# Shaping a nanobody against a DUF4864 domain-containing protein

The site on this DUF4864 domain-containing protein posed a mixed chemical problem. Its helices presented methionines, aromatic rings and glycines, while acidic and basic side chains lay among them and on nearby strands. A binder had to cover greasy surface without stranding polar groups away from water. All structures and outcomes described here were computational predictions, and none came from an experiment.

Target sequence: MPSPRSLFLLFVLVFGQALPAAAQDNAPKADKSGIVKVIQGQLAAFQADRAADAFSYASPGIQAMFGTPDRFMEMVRGGYMPVYRPREVQFLDLVVEGGRLAQRVLLVGPDGLPVVAWYFMEKQADGAWRIDGVELRGSEDRTT

Starting nanobody: EVQLVESGGGLVQAGGSLRLSCVASGIGANLKLMAWYRQPPGNERDWVATIVKRFTFYADSVKGRFTVSRDNAKNTLYLQMNSLEPEDTATYYCWDNWRKIWGQGTLVTVSS

Folding the sequences together gives this model.
Amino acid sequence: MPSPRSLFLLFVLVFGQALPAAAQDNAPKADKSGIVKVIQGQLAAFQADRAADAFSYASPGIQAMFGTPDRFMEMVRGGYMPVYRPREVQFLDLVVEGGRLAQRVLLVGPDGLPVVAWYFMEKQADGAWRIDGVELRGSEDRTT
Amino acid sequence: EVQLVESGGGLVQAGGSLRLSCVASGIGANLKLMAWYRQPPGNERDWVATIVKRFTFYADSVKGRFTVSRDNAKNTLYLQMNSLEPEDTATYYCWDNWRKIWGQGTLVTVSS
């Protein structure tokens, strides 16, 4: 004979355990090829010194924070040399960090030292991806 | 769970100066791509200044009067505001672009 406490526990457990599964998804693998294409496009634009083209791959927020392609290019040349002139490029995993989607890329710059670039990606209303920031990790650049 | 806390706002007369601070706290706090924004009363939030590595960039309306800087050992972002004008009256926010977080803001009022 089930006790009234058993019925209350069943109601509480069912209600309390009903976590929405829709909050969890497989976003990191949803569009890796599209993300890779965007990053490759910006890397090619840097190598061709096409400042406006390189800037166009950045998110609207990044564009606003720098204002012009020339300011953006100045920052990349001076602070992100492995992104500006990579000798080696290897795409790694697509991950989520802090709720942000990031494509990890192994880069070797002109100094021959490997770094891992974390490309934070932002999906636009039209479904296109933009680069919403890059952080260099791994062999931290101690000189800058 | 990094938090940003601004301070240093207040009432100042036109032509005066203020120094704002934004302290980043929490495990993993660091200052990578940071910016100052401001929201004038009844208006939208406007970009003021950006700092990334050794590079600084400014909105035209503040260039030459404002200086953004940081102290990475203290995880603190600064905004030195000189030659303040009444149109500089706003709530000033720091922005961490990597984490997509805002501080709670500090009010600056410039009286004539």
């Amino acid at each position: 004979m089930p006790s009234p406490r058993s019925l209350f526990l069943l109601f509480v457990l069912v209600f309390g355990q009903a976590l929405p599964a829709a909050a969890q998804d497989n976003a990191p693998k949803a569009d890796k090829s599209g993300i890779v294409k965007v990053i490759q496009g910006q890397l090619a634009a840097f190598q061709a010194d096409r400042a406006a083209d390189a800037f166009s791959y950045a998110s609207p927020g990044i564009q606003a924070m720098f204002g012009t392609p020339d300011r953006f290019m100045e920052m990349v040349r001076g602070g992100y040399m492995p992104v500006y002139r990579p000798r080696e490029v290897q795409f790694l995993d697509l991950v989520v960090e802090g709720g942000r989607l990031a494509q990890r890329v192994l880069l070797v710059g002109p100094d021959g030292l490997p770094v891992v670039a974390w490309y934070f990606m932002e999906k636009q209303a039209d479904g296109a991806w933009r680069i919403d920031g890059v952080e260099l990790r791994g062999s931290e650049d101690r000189t800058t | 769970e990094v938090q940003l806390v601004e301070s240093g706002g207040g009432l100042v007369q036109a032509g005066g100066s203020l120094r704002l601070s934004c302290v980043a706290s929490g495990i993993g706090a660091n200052l990578k791509l940071m910016a100052w924004y401001r929201q004038p009363p009844g208006n939208e939030r406007d970009w003021v200044a950006t700092i990334v590595k050794r590079f600084t960039f400014y909105a035209d309306s503040v260039k030459g009067r404002f200086t953004v800087s940081r102290d990475n050992a203290k995880n603190t972002l600064y905004l030195q505001m000189n030659s303040l004008e009444p149109e500089d009256t706003a709530t000033y926010y720091c922005w961490d672009n990597w984490r997509k977080i805002w501080g709670q803001g500090t009010l600056v009022t410039v009286s004539s």

Residues were numbered sequentially along each chain, without an antibody numbering scheme. Each mutant was made from the current lead, initially the starting nanobody, and compared with it.

## Mutant 1: L33F

L33F, in CDR1, ranked about the same as the starting design and was not kept. The binder's Leu33 had touched the target's Met65, and the larger phenylalanine also reached target Ile62 and Phe66. This wider nonpolar contact brought no evident benefit.

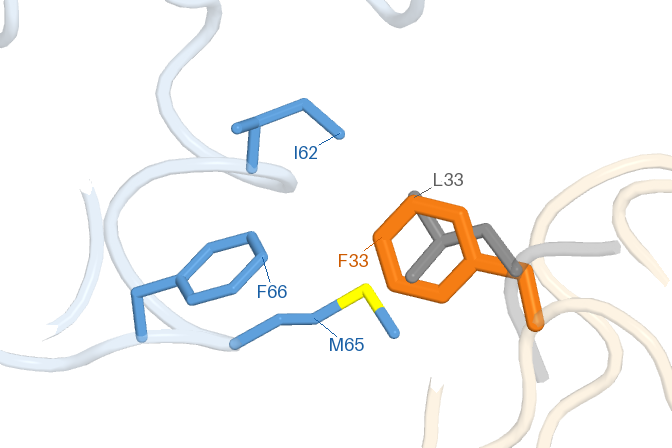
L33F, with the old side chain in gray, the new one in orange, and target Ile62, Met65 and Phe66 in blue. Each close-up shows one of several predicted models, with close polar atoms joined by dashes; the text goes by what most predictions agree on, which may be fewer bonds.

## Mutant 2: N97H

With N97H in CDR3, the nanobody ranked far better and became the current lead. Its Asn97 had rested against target Met65 and hydrogen-bonded to the backbone of target Asp132. Histidine preserved both interactions, reached target Gly61 and Ile62, and made a further hydrogen bond to Asp132. The flat, polar imidazole ring probably suited a spot where a nonpolar helix face met an acidic strand.

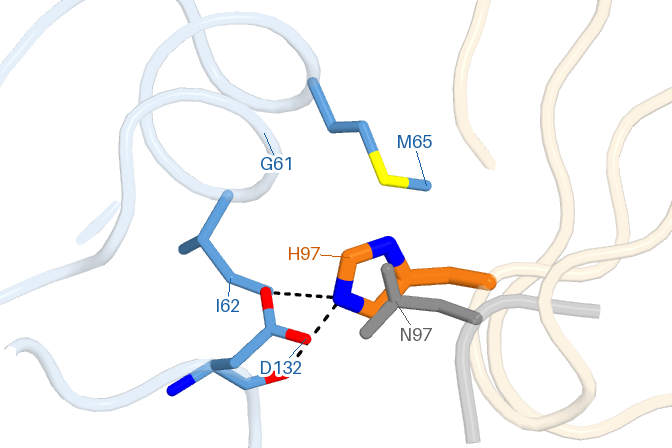
N97H beside target Gly61, Ile62, Met65 and Asp132.

## Mutant 3: H97A

H97A was predicted to bind worse, so histidine stayed. Alanine retained contact with target Met65 but lost Gly61, Ile62 and the hydrogen bonds to Asp132. A methyl group apparently could not span the helix and the strand.

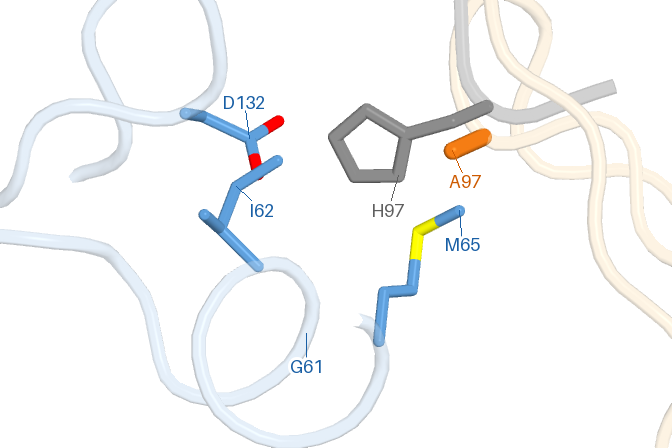
H97A beside target Gly61, Ile62, Met65 and Asp132.

## Mutant 4: L33F

Made in the nanobody carrying His97, L33F ranked better and was carried forward. Phenylalanine again extended the contact from target Met65 to Ile62 and Phe66, although binder His97 lost its additional hydrogen bond to target Asp132. The ring met the same residues as in the earlier attempt, so its contacts alone did not explain the different outcome. Binder Phe33 and His97 both touched target Ile62 and Met65, and may have fitted that surface better together.

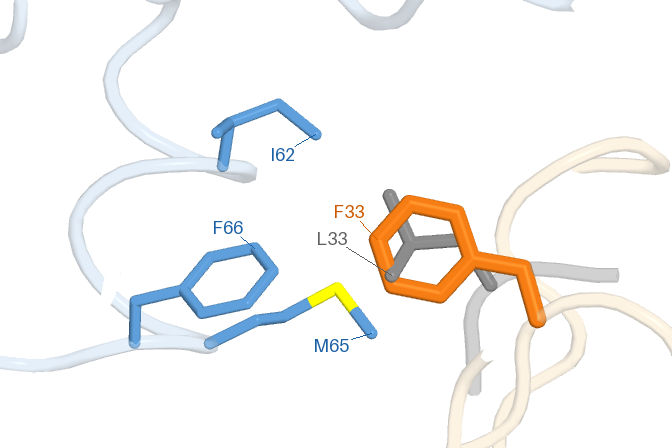
L33F with target Ile62, Met65 and Phe66.

## Mutant 5: F57Y

The CDR2 change F57Y was predicted to bind better, giving a new lead. The ring still lay against target Phe66, Arg71 and Met75, and tyrosine added hydrogen bonds to target Glu74 and the Arg71 backbone. Its hydroxyl plausibly helped by engaging polar groups at the edge of a nonpolar patch.

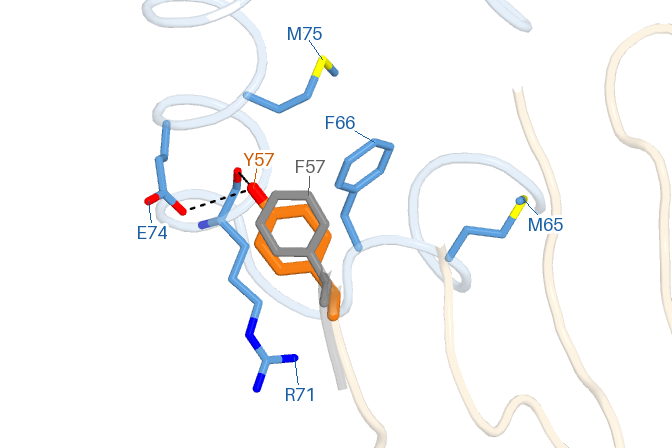
F57Y among target Phe66, Arg71, Glu74 and Met75.

## Mutant 6: Y57G

Y57G ranked better than the tyrosine design and replaced it as the current lead. Glycine gave up the ring's packing and hydrogen bonds and made no persistent contact of its own. Elsewhere, the binder's framework Trp47 gained target Phe66 and Arg71, and binder Thr50 also reached Phe66. Binder Lys63 no longer sat near the like-charged target Arg71, while binder Val52 and Phe55 lost target Phe66 and Gly78, respectively.

Removing the ring may have let neighboring residues settle more favorably. On that reading, a hydroxyl helped while a ring was present, but vacating the space helped more.

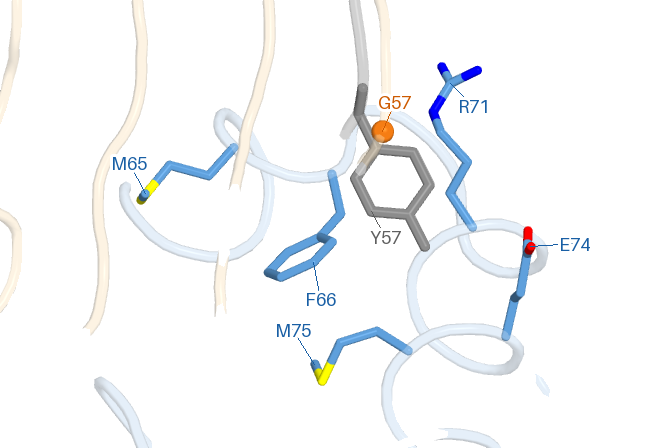
Y57G among target Phe66, Arg71, Glu74 and Met75.

## Mutant 7: W98L

Predicted binding was far worse after W98L in CDR3, and tryptophan was retained. The binder's Trp98 had covered target Phe120, Gly133 and Val134. Leucine kept the Phe120 contact and the backbone hydrogen bond to target Arg100, but exchanged Gly133 and Val134 for target Glu135. A broad indole probably lay across these strands better than a small, branched side chain could.

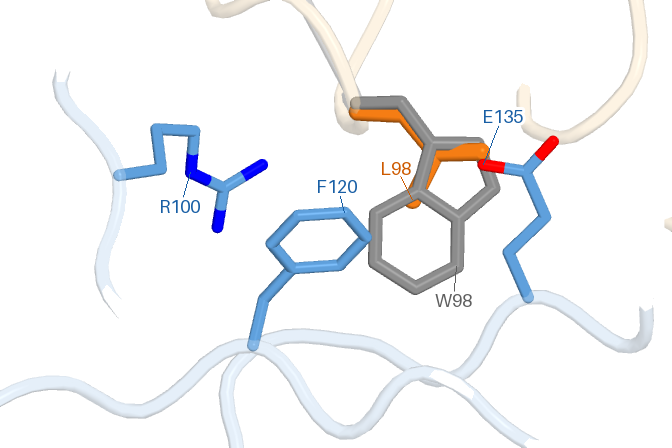
W98L near target Arg100, Phe120 and Glu135, with the old binder superimposed on the new pose.

## Mutant 8: R54G

R54G, in CDR2, left the ranking essentially unchanged and was not adopted. The binder's Arg54 had hydrogen-bonded to the backbone of target Gly78, whereas glycine had no lasting contact. That bond seemed to contribute little, perhaps because holding a flexible arginine in place offset its value.

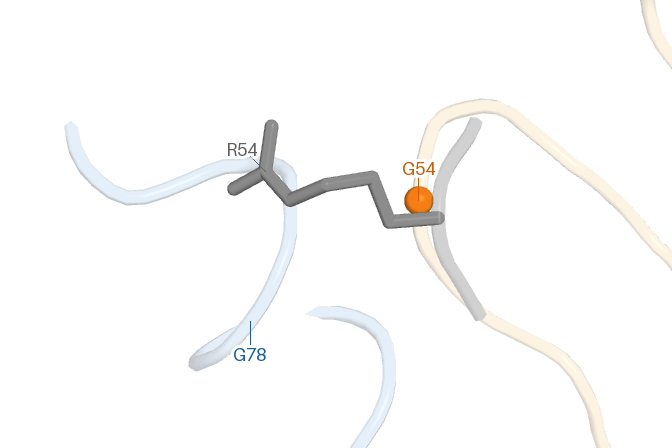
R54G next to target Gly78.

## Mutant 9: T50Q

The CDR2 mutant T50Q ranked far worse and was dropped. The binder's Thr50 had nestled against target Met65 and Phe66 while hydrogen-bonding to the Met65 backbone. The glutamine mutant could not be placed reliably on the target, so its contacts were unknown. The longer side chain may not have fitted.

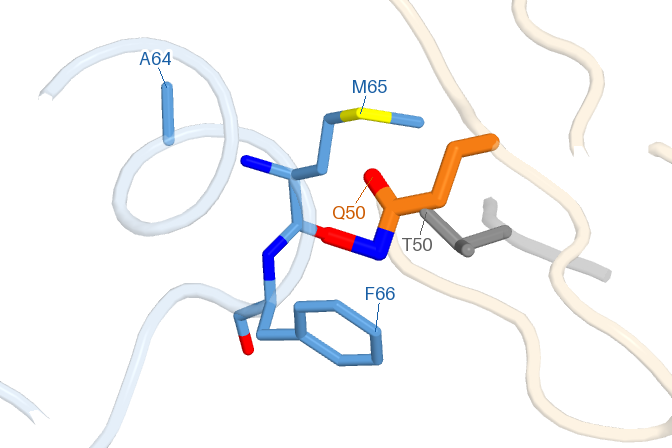
T50Q with target Ala64, Met65 and Phe66.

## Mutant 10: F55L

F55L, also in CDR2, was predicted to bind worse, leaving the lead as it was. Phenylalanine had contacted target Phe66, Glu74 and Met75. Leucine held on to Met75 but otherwise shifted to target Gly78 and Gly79, which probably made a poor substitute for packing between aromatic rings.

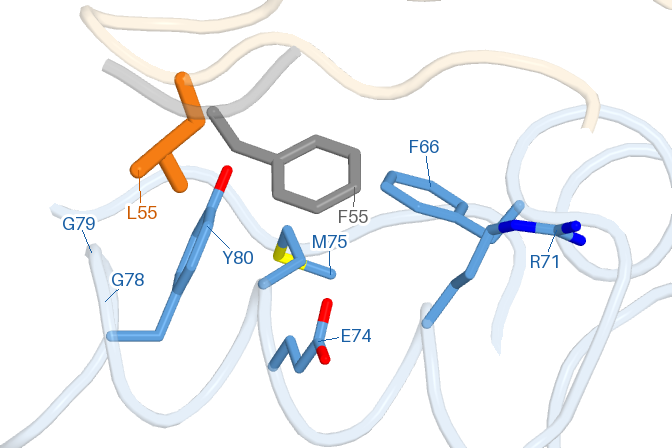
F55L among target Phe66, Glu74, Met75, Gly78 and Gly79.

## Mutant 11: K53F

A far worse ranking followed K53F in CDR2, so lysine remained. The binder's Lys53 had lain along target Gly79 and Tyr80. Phenylalanine touched only Tyr80, and binder Trp47 lost target Phe66. A flexible chain with a water-compatible tip may have suited this spot better than a rigid ring, though these modest contact differences did not fully explain so large a drop.

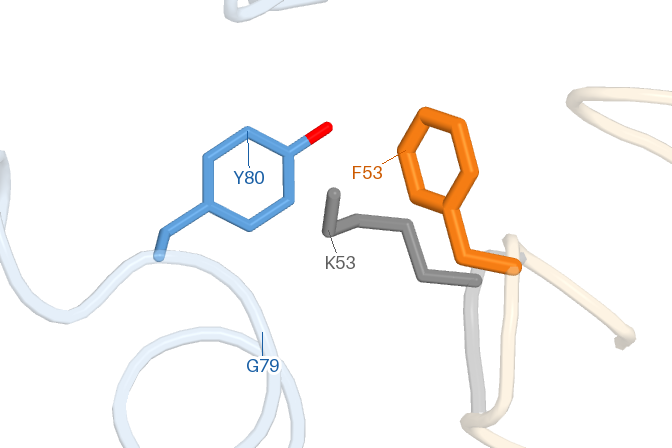
K53F beside target Gly79 and Tyr80.

## Mutant 12: Y58D

Y58D, in CDR2, ranked roughly level with the current lead and was not carried forward. The binder's Tyr58 had used its backbone to hydrogen-bond to target Arg71. Aspartate only grazed that arginine, while binder Val52 regained target Phe66. Placing an acid near a basic residue did not by itself create a salt bridge.

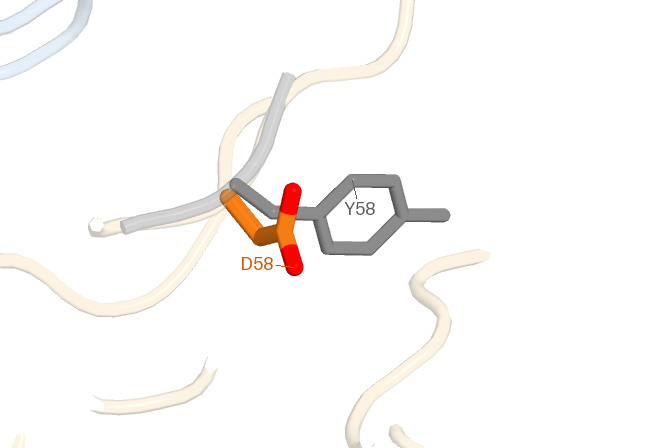
Y58D, with no target residue close enough to be drawn.

## Mutant 13: H97N

The reversion H97N was predicted to bind far worse, and histidine was kept. Asparagine still touched target Met65 but lost Ile62 and the hydrogen bond to the target's Asp132 backbone. Binder Thr50 also stopped packing against Met65. The result supported the idea that histidine linked the helix and strand portions of the site.

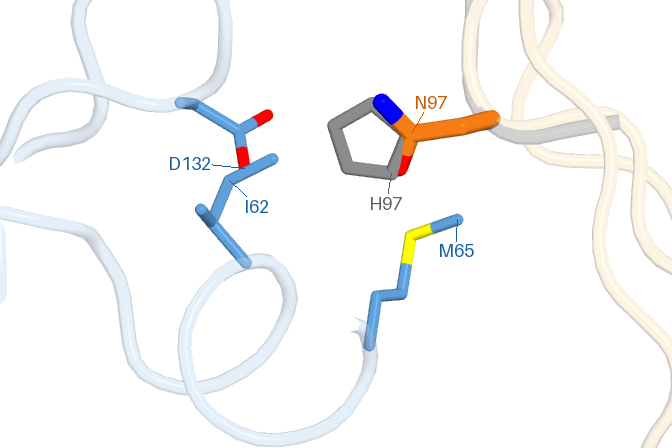
H97N beside target Ile62, Met65 and Asp132.

## Mutant 14: F33A

F33A ranked worse and was set aside. Where the CDR1 phenylalanine had spanned target Ile62, Met65 and Phe66, alanine merely brushed Met65. The small side chain presumably left this nonpolar patch poorly covered.

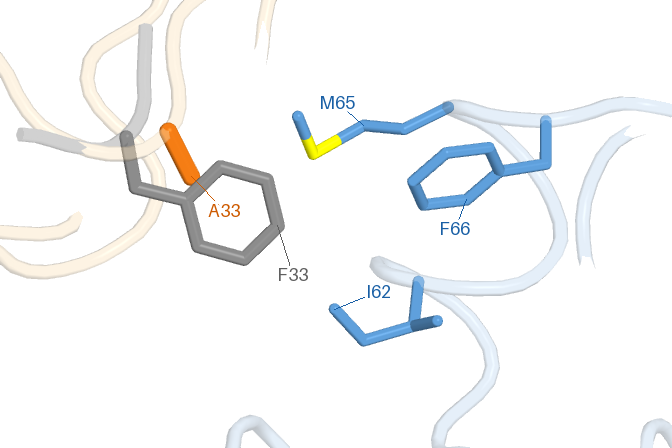
F33A with target Ile62, Met65 and Phe66.

## Mutant 15: K100A

With K100A in CDR3, the design ranked far worse, and the lead stood. The binder's Lys100 had formed a salt bridge with target Asp132, which alanine could not supply. Loss of that charge pair was a likely cause, but the mutant's modelled placement was too uncertain to confirm it.

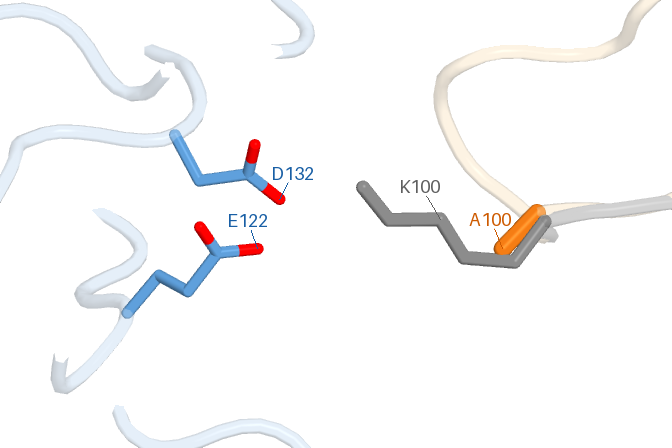
K100A near target Glu122 and Asp132, with the mutant superimposed on the earlier design's pose.

## Mutant 16: T50F

T50F was predicted to bind far worse and was discarded. Phenylalanine still touched target Met65 and Phe66 but lacked threonine's hydrogen bond to the Met65 backbone. Binder Phe55 traded target Phe66 for Gly78, binder Tyr58 lost its bond to target Arg71, and binder Trp95 lost target Met65. Together with T50Q, this suggested little room for a larger side chain, whether polar or nonpolar.

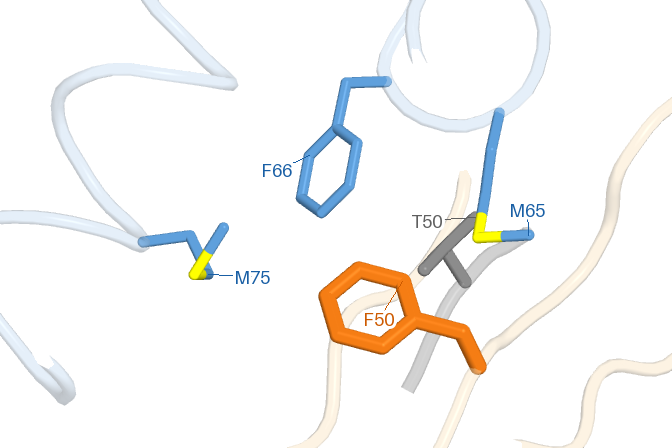
T50F with target Met65, Phe66 and Met75.

## The final design: L33F/F57G/N97H

The best design was mutant 6, which carried L33F/F57G/N97H relative to the starting nanobody. It ranked far better than the start, and its interface was predicted with confidence.

Final sequence: EVQLVESGGGLVQAGGSLRLSCVASGIGANLKFMAWYRQPPGNERDWVATIVKRFTGYADSVKGRFTVSRDNAKNTLYLQMNSLEPEDTATYYCWDHWRKIWGQGTLVTVSS

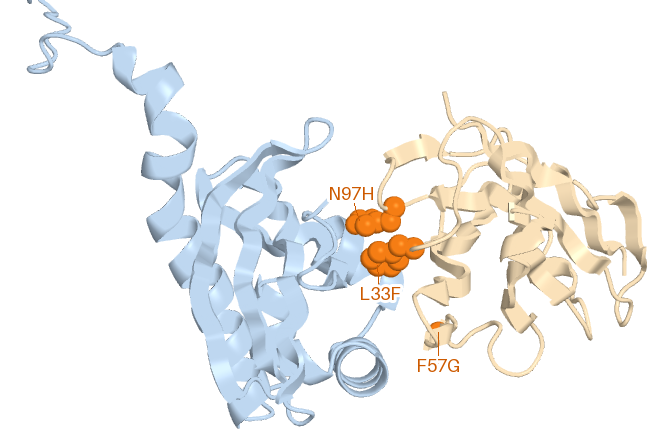
The final complex, with the target in pale blue, the binder in pale orange and the side chains that differ from the start as orange spheres.

## What this target wanted from a binder

The predictions favored close coverage of the target's Ile62, Met65 and Phe66, joined to polar contacts with its Asp132. On the binder, that meant histidine at 97 for both packing and hydrogen bonding, phenylalanine at 33 once that histidine was present, and a compact threonine at 50. They also favored a broad tryptophan at 98, an aromatic ring at 55, a flexible lysine at 53 and a positively charged lysine at 100. Glycine was preferred at 57, possibly because it made room for binder Trp47.

The changes to avoid, by these predictions, were enlarging binder position 50, putting phenylalanine at 53, and shrinking 33, 55, 97, 98 or 100. Binder positions 54 and 58 tolerated the replacements tried, with no clear gain or loss in predicted binding.